# Stepwise mutation of a minibinder against an acylphosphatase

The target was the acylphosphatase of Propionibacterium sp. oral taxon 192.

Target sequence: MGEVRGVRVLVGGRVQGVGFRWSTLHRAEALGLTGWVRNLPDGHVEVLAHGEAAVIDAFVEWLREGPRWAQVRELRVYAVPHDPGLIGFTVR

Starting minibinder sequence: PSPEEARDLVMDLLLDLEEAGIVSRELVRRVAKASPETIRRIAEYIESLIESNPEEPLSLAEKEDIAVKIKEELKRDEGQ

All structures and binding outcomes described here were predicted by computation, and none was measured.

Step 1. The mutation L13M replaced a leucine in the binder's first helix that only grazed Gly17, in a loop of the target. Predicted binding was improved, and the variant became the best design so far. Met13 packed against Gly17, while the binder's Glu19 gained a salt bridge to the target's Arg21. Glycine leaves the backbone exposed, and the longer, more flexible methionine may have reached that surface more easily.

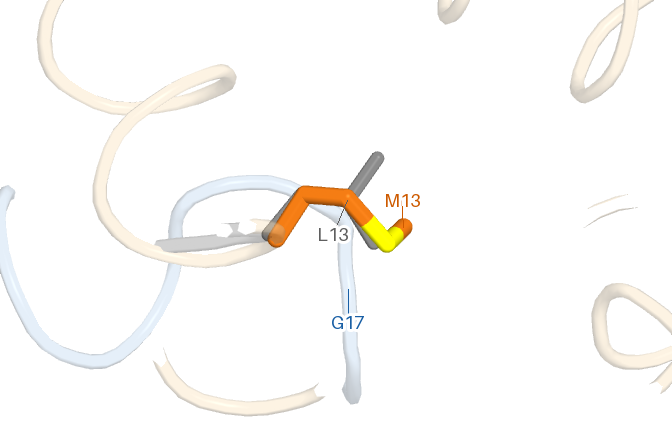
L13M beside the target's Gly17, with the old side chain in gray, the new one in orange and target residues in blue. The close-ups each come from a single predicted structure, whose polar contacts are dashed; the text follows the consensus of the predictions, so the two can differ.

Step 2. L9M made the same exchange one helical turn earlier, where Leu9 lay against the target's Val18 and Trp69. It was predicted to be harmful and was discarded. Met9 kept both partners, and the binder's Glu5 added packing against the target's Arg68, so the contacts do not explain the loss. Branched leucine may simply have fitted this hydrophobic patch better.

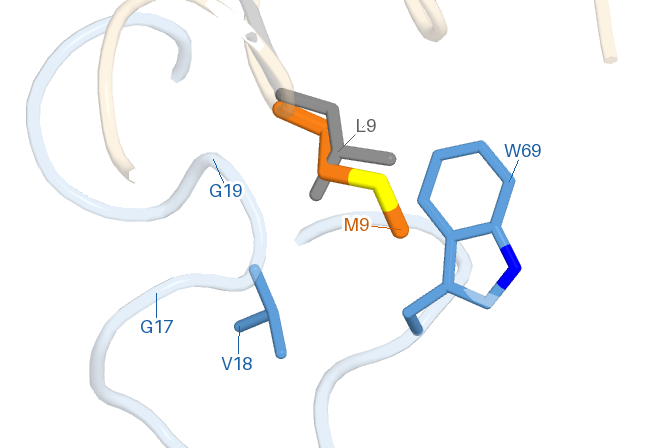
L9M with target residues Gly17, Val18, Gly19 and Trp69.

Step 3. E5R/N53E altered Glu5, which formed a salt bridge with the target's Arg68 and rested on Trp69, and the loop residue Asn53, which lay at the margin of the target's Arg14. Predicted binding fell sharply relative to the best design so far. Arg5 still rested on Trp69, but the salt bridge was gone, and Glu53 made no lasting contact. Placing a positive charge near Arg68 was a plausible cause, although the two mutations were not separated.

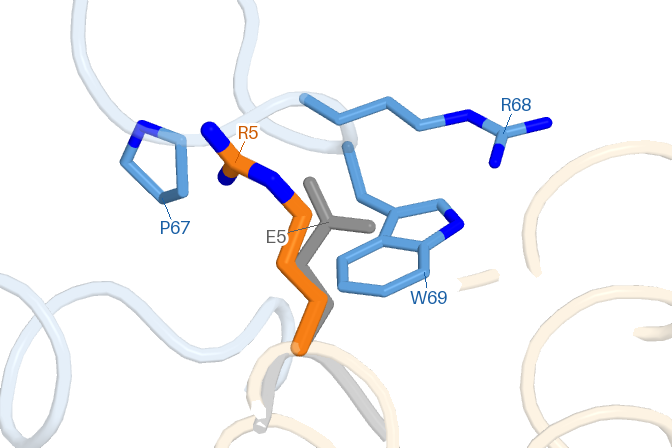
E5R with target residues Pro67, Arg68 and Trp69.

Step 4. E5D/L9I made two conservative exchanges, at the glutamate that engaged the target's Arg68 and Trp69 and at the leucine that covered Val18 and Trp69. The pair was predicted to be very harmful. Asp5 had no stable partner, and Ile9 retained Trp69 but lost Val18. Aspartate is one methylene shorter than glutamate, and isoleucine branches closer to the backbone than leucine, so both may have lacked reach despite their familiar chemistry.

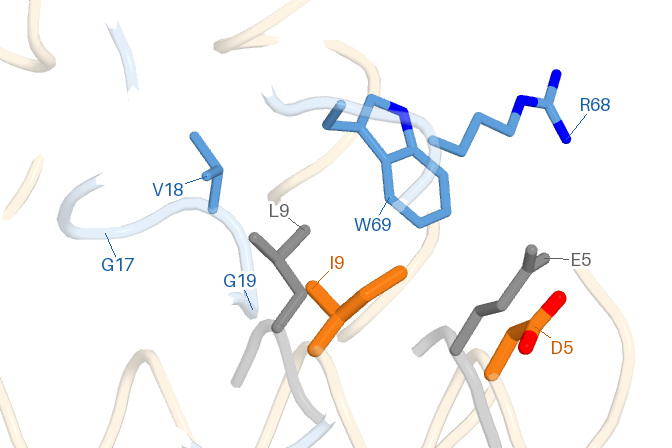
E5D/L9I with target residues Gly17, Val18, Gly19, Arg68 and Trp69.

Step 5. E56Y/L58D changed a binder loop in which Glu56 brushed the target's Arg14 and Leu58 had no regular contact. The combination improved predicted binding and was carried forward with L13M. Tyr56 packed against the target's Gly17 and hydrogen-bonded to its backbone, whereas Asp58 stayed out of the interface. Elsewhere in the binder, Glu5 gained packing on Arg68, but Met13 drew back from Gly17, Glu19 lost its salt bridge to Arg21, and Pro54 lost a backbone hydrogen bond to Arg14. A flat ring bearing a hydroxyl suits exposed backbone, which may have outweighed these losses.

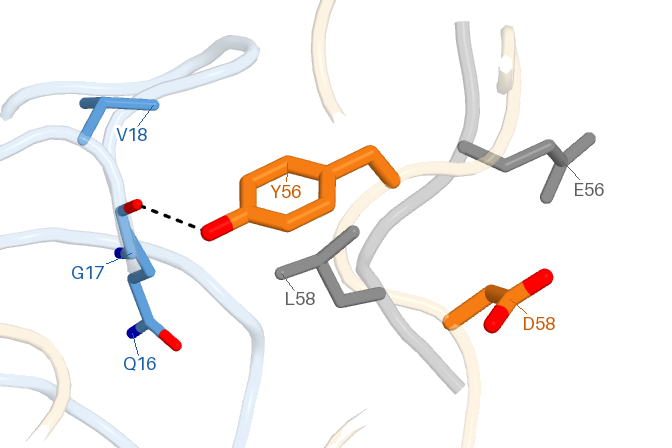
E56Y/L58D with target residues Gln16, Gly17 and Val18, the old binder being laid onto the new pose.

Step 6. Y56E removed the tyrosine that lay on the target's Gly17 and bonded to its backbone, while leaving Asp58 in place. Predicted binding was reduced, so Tyr56 was retained. The binder's Glu56 and Asn53 made backbone hydrogen bonds with the target's Arg14, Ile50 packed on that arginine, and Met13 returned to Gly17. These contacts evidently did not compensate. As a single mutation, this step showed that the tyrosine itself contributed in the model.

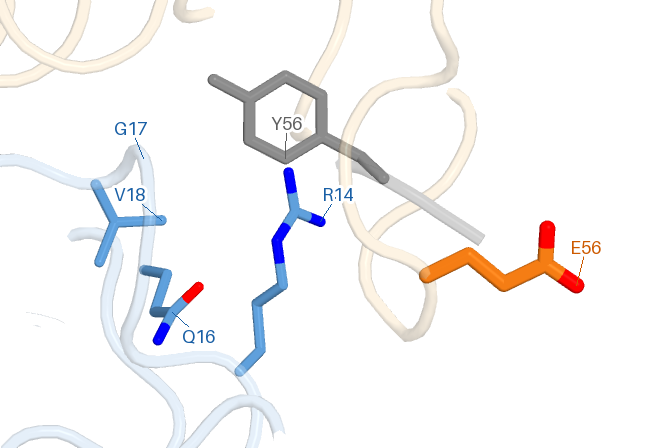
Y56E with target residues Arg14, Gln16, Gly17 and Val18.

Step 7. P54L/Y56N replaced Pro54, by then without a steady partner, together with Tyr56, which covered the target's Gly17. A large reduction in predicted binding followed. Neither Leu54 nor Asn56 held on to the target. Asparagine can form hydrogen bonds but probably lacked the length and flat surface of tyrosine, and removing the proline may also have loosened the loop.

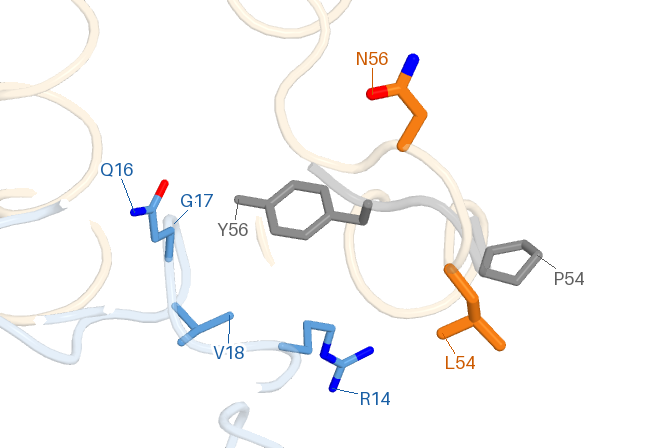
P54L/Y56N with target residues Arg14, Gln16, Gly17 and Val18.

Step 8. P1E/E47Q involved two binder residues that lay against the target's Trp69. Pro1 was at the amino terminus, and Glu47, in the third helix, also hydrogen-bonded to Trp69 and formed a salt bridge with Arg68. The model scored the pair as harmful. Glu1 packed on both Arg68 and Trp69, but Gln47 kept only the packing on Trp69, and the binder's Glu5 lost its packing on Arg68. A carboxylate at position 47 may have been preferable because it could both accept a hydrogen bond from the indole and complement the arginine.

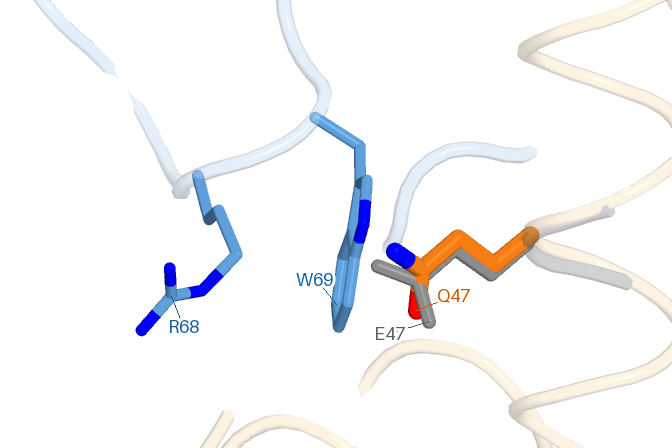
E47Q with target residues Arg68 and Trp69.

Step 9. L9Y/M13N substituted Leu9, which sat on the target's Val18 and Trp69, and Met13, which now only skimmed Gly17. Predicted binding was greatly reduced. The model could not place this binder with confidence, so no new contacts could be assigned. Tyrosine may have been too bulky for the leucine site, or asparagine may have weakened the helix, but both explanations remain conjecture.

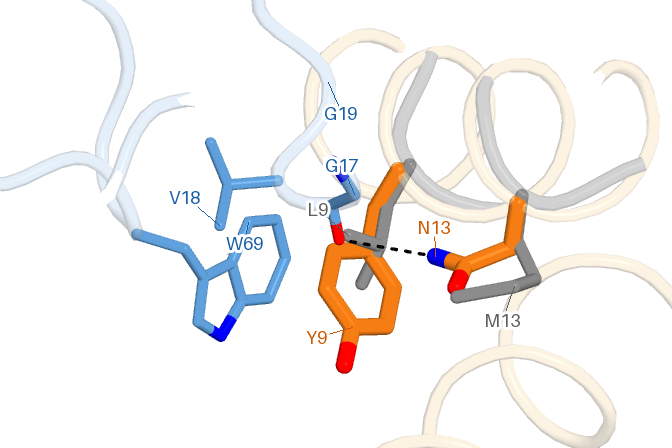
L9Y/M13N with target residues Gly17, Val18, Gly19 and Trp69.

Step 10. D16N/N53Q neutralized Asp16, a first-helix residue that formed a salt bridge with the target's Arg21 and a hydrogen bond with Asn39, and lengthened Asn53, which had no persistent contact. Together they were predicted to do considerable harm. Asn16 only grazed Gln16, Gly17, Arg21 and Asn39 of the target, and Gln53 only grazed Arg14. The binder's Glu19 regained its salt bridge and Asp12 bonded to the backbone of the target's Phe20, but packing of Asp12 on Arg21 and of Glu5 on Arg68 was lost. The absence of any firm polar interaction at position 16 may have contributed, although the effect of N53Q was not isolated.

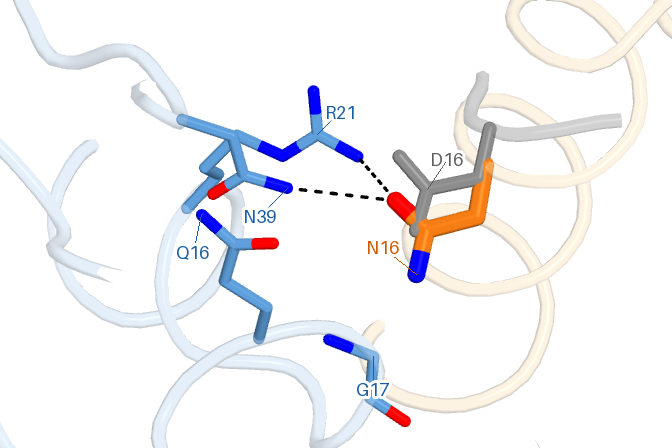
D16N with target residues Gln16, Gly17, Arg21 and Asn39.

Step 11. E4D/I50G shortened Glu4, which just reached the target's His26, and removed the side chain of Ile50, which packed on Trp69 from the third helix. Predicted binding dropped steeply. Asp4 lost touch with the target, and Gly50 only brushed Arg14. The binder's Tyr56 no longer packed on Gly17, although Pro1 gained contact with Arg68. Glycine removes hydrophobic surface and tends to destabilize helices, which made I50G the likelier cause.

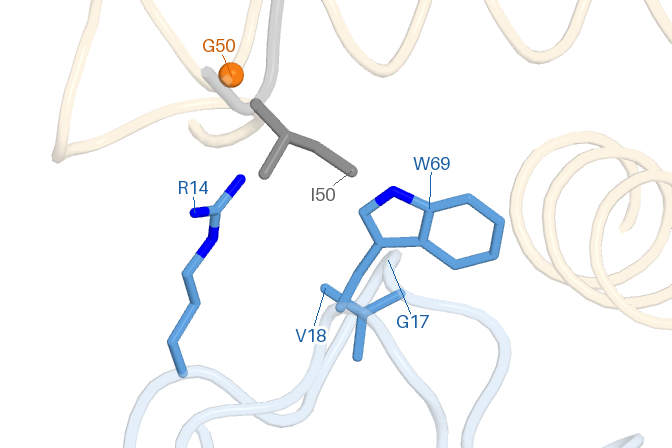
I50G with target residues Arg14, Gly17, Val18 and Trp69.

Step 12. P1F/E5H put aromatic rings in place of Pro1, which touched the target's Trp69, and Glu5, which packed on Arg68 and Trp69 and paired with the arginine's charge. This variant had reduced predicted binding. Phe1 packed on both target residues, and the binder's Pro57 met the target's Gln16, but His5 kept only Trp69. The added packing apparently did not make up for the loss of Arg68 as a partner of position 5.

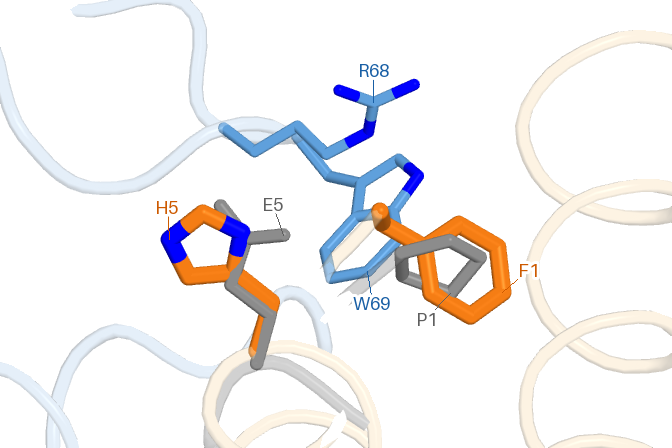
P1F/E5H with target residues Arg68 and Trp69.

Step 13. E4L/E5L exchanged adjacent glutamates, the first at the edge of the target's His26 and the second against Arg68 and Trp69. The change was predicted to be harmful. Leu4 packed on His26 and Leu5 on Trp69, but position 5 again lost Arg68, and the binder's Asp12 stopped packing on the target's Arg21. Leucine could probably stand in for the hydrocarbon part of Glu5, though not for its charged tip.

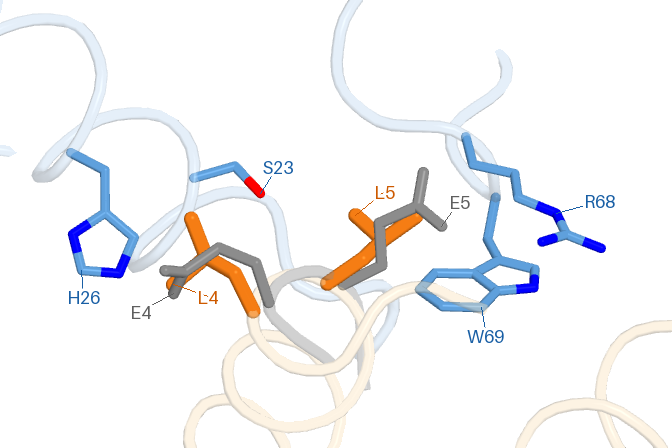
E4L/E5L with target residues Ser23, His26, Arg68 and Trp69.

Step 14. E5I/E47Q replaced both binder glutamates that formed salt bridges with the target's Arg68 and packed on Trp69. Predicted binding was reduced. Ile5 and Gln47 each stayed on the tryptophan, but the salt bridges disappeared, as did the hydrogen bond from position 47. The result suggested that covering Trp69 was insufficient when the neighboring arginine was left without these partners.

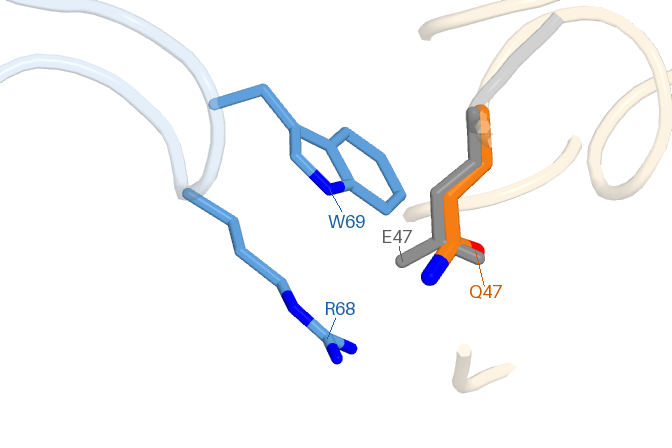
E47Q with target residues Arg68 and Trp69.

Step 15. M13I/K69E altered Met13, in slight contact with the target's Gly17, and the binder's Lys69, which lay in the fourth helix without a steady target partner. The prediction marked the pair as harmful. Ile13 was similarly marginal, Glu69 remained out of contact, and the binder's Pro1 gained packing on the target's Arg68. Nothing in these contacts accounted for the decline, which may have arisen within the binder.

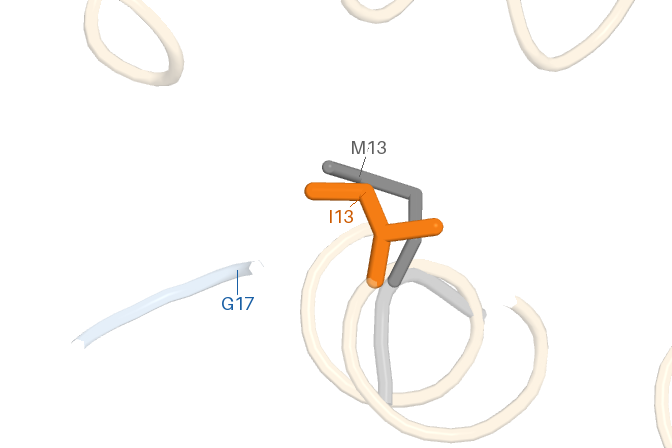
M13I beside the target's Gly17.

Step 16. D8N removed the charge from Asp8, which packed on Trp22 and Ser23 in a helix of the target and hydrogen-bonded to His26. Predicted binding was essentially unchanged, and the best design so far kept its aspartate. Asn8 packed on Trp22 and hydrogen-bonded to both Ser23 and His26. This site therefore seemed to be served by a small hydrogen-bonding group, whether charged or neutral.

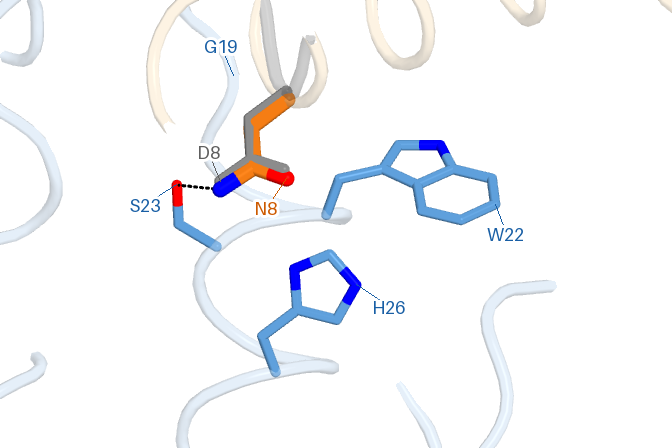
D8N with target residues Gly19, Trp22, Ser23 and His26.

Step 17. E5F/L15F introduced phenylalanine at Glu5, the partner of the target's Arg68 and Trp69, and at Leu15, which lay on Arg21 and Trp22. The pair was predicted to be harmless, but it offered no gain and was not adopted. Phe5 packed on Pro67, Arg68 and Trp69 without a salt bridge, and Phe15 kept the leucine's partners while extending to the target's Val91 and Arg92. The binder's Glu51 gained packing on Trp69, whereas Pro1 and Leu9 lost theirs and Asp12 lost its packing on Arg21. Broader aromatic contact at either position may have offset the losses.

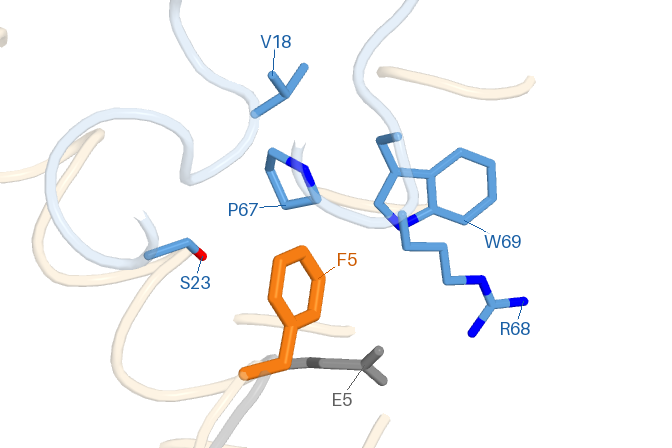
E5F with target residues Val18, Ser23, Pro67, Arg68 and Trp69.

Step 18. L14A/D16S trimmed Leu14, which had no sustained target contact, and Asp16, which paired with the target's Arg21 and hydrogen-bonded to Asn39. Predicted binding was improved, and both mutations were kept. Ala14 remained out of contact, while Ser16 hydrogen-bonded to Arg21 and the binder's Glu19 formed a salt bridge with it. The binder's Asp12 exchanged its backbone partner Gly17 for Phe20 and lost its packing on Arg21, and Pro1 gained packing on Arg68. Similar shifts of Asp12 and Glu19 had occurred in step 10, so they were unlikely to explain the gain alone. Serine's direct bond to Arg21, which asparagine lacked, may have mattered, as may an indirect effect of Ala14.

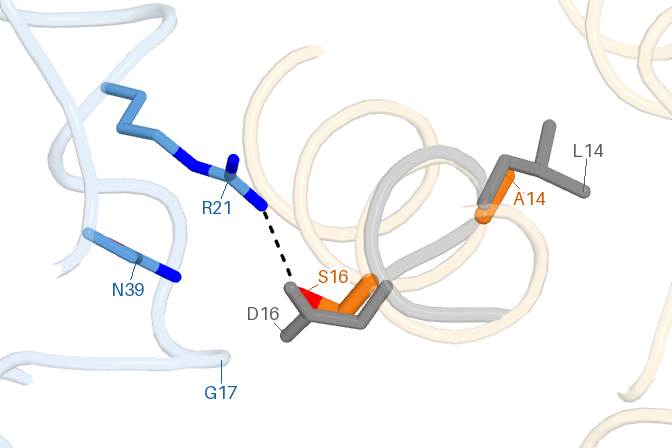
L14A/D16S with target residues Gly17, Arg21 and Asn39.

The best design overall carried L13M/L14A/D16S/E56Y/L58D. Its predicted binding was greatly improved over that of the starting design, and its interface was modelled with confidence.

Final sequence: PSPEEARDLVMDMALSLEEAGIVSRELVRRVAKASPETIRRIAEYIESLIESNPEYPDSLAEKEDIAVKIKEELKRDEGQ

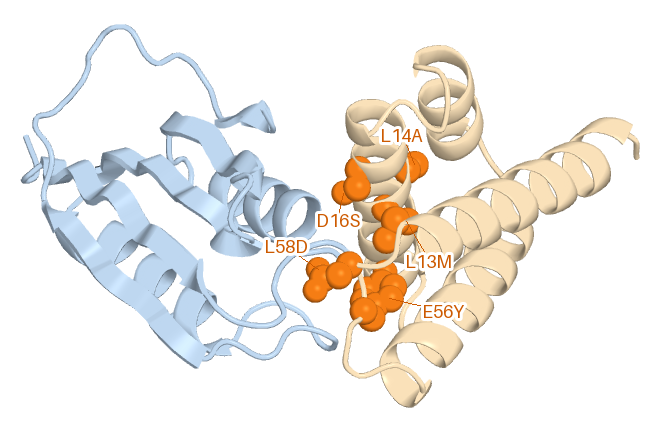
The final complex, with the target in pale blue, the binder in pale orange and the side chains that differ from the start as orange spheres.

Taken together, the predictions favored a binder that surrounded the target's Trp69 with hydrophobic surface and also engaged Arg68. Leucine was preferred at binder position 9, against Val18 and Trp69, supported by Pro1 and Ile50. Glutamate was favored at position 5 for its salt bridge to Arg68, and at position 47, where the hydrogen bond to Trp69 persisted in the final design although the salt bridge did not. The evidence for both glutamates came from paired mutations, and phenylalanine at position 5 was tolerated in combination with L15F. At the target's Gly17, the predictions favored Tyr56, which both covered and bonded to the backbone. Methionine at position 13 had been helpful there before the tyrosine was introduced.

Along the rest of the first helix, the favored arrangement had Asp12 bonded to the target backbone from Val18 to Phe20 and paired with Arg21, although this aspartate was never varied. Ser16 and Glu19 gave Arg21 further polar partners, Met11 and Leu15 covered Trp22, Glu4 lay on His26, and position 8 accepted aspartate or asparagine. The predictions argued against methionine at position 9 and against giving up Tyr56. With less certainty, because the mutations came in pairs, they also disfavored isoleucine or tyrosine at position 9, a short, positive or aliphatic side chain at position 5, asparagine at position 16, glutamine at position 47 and glycine at position 50.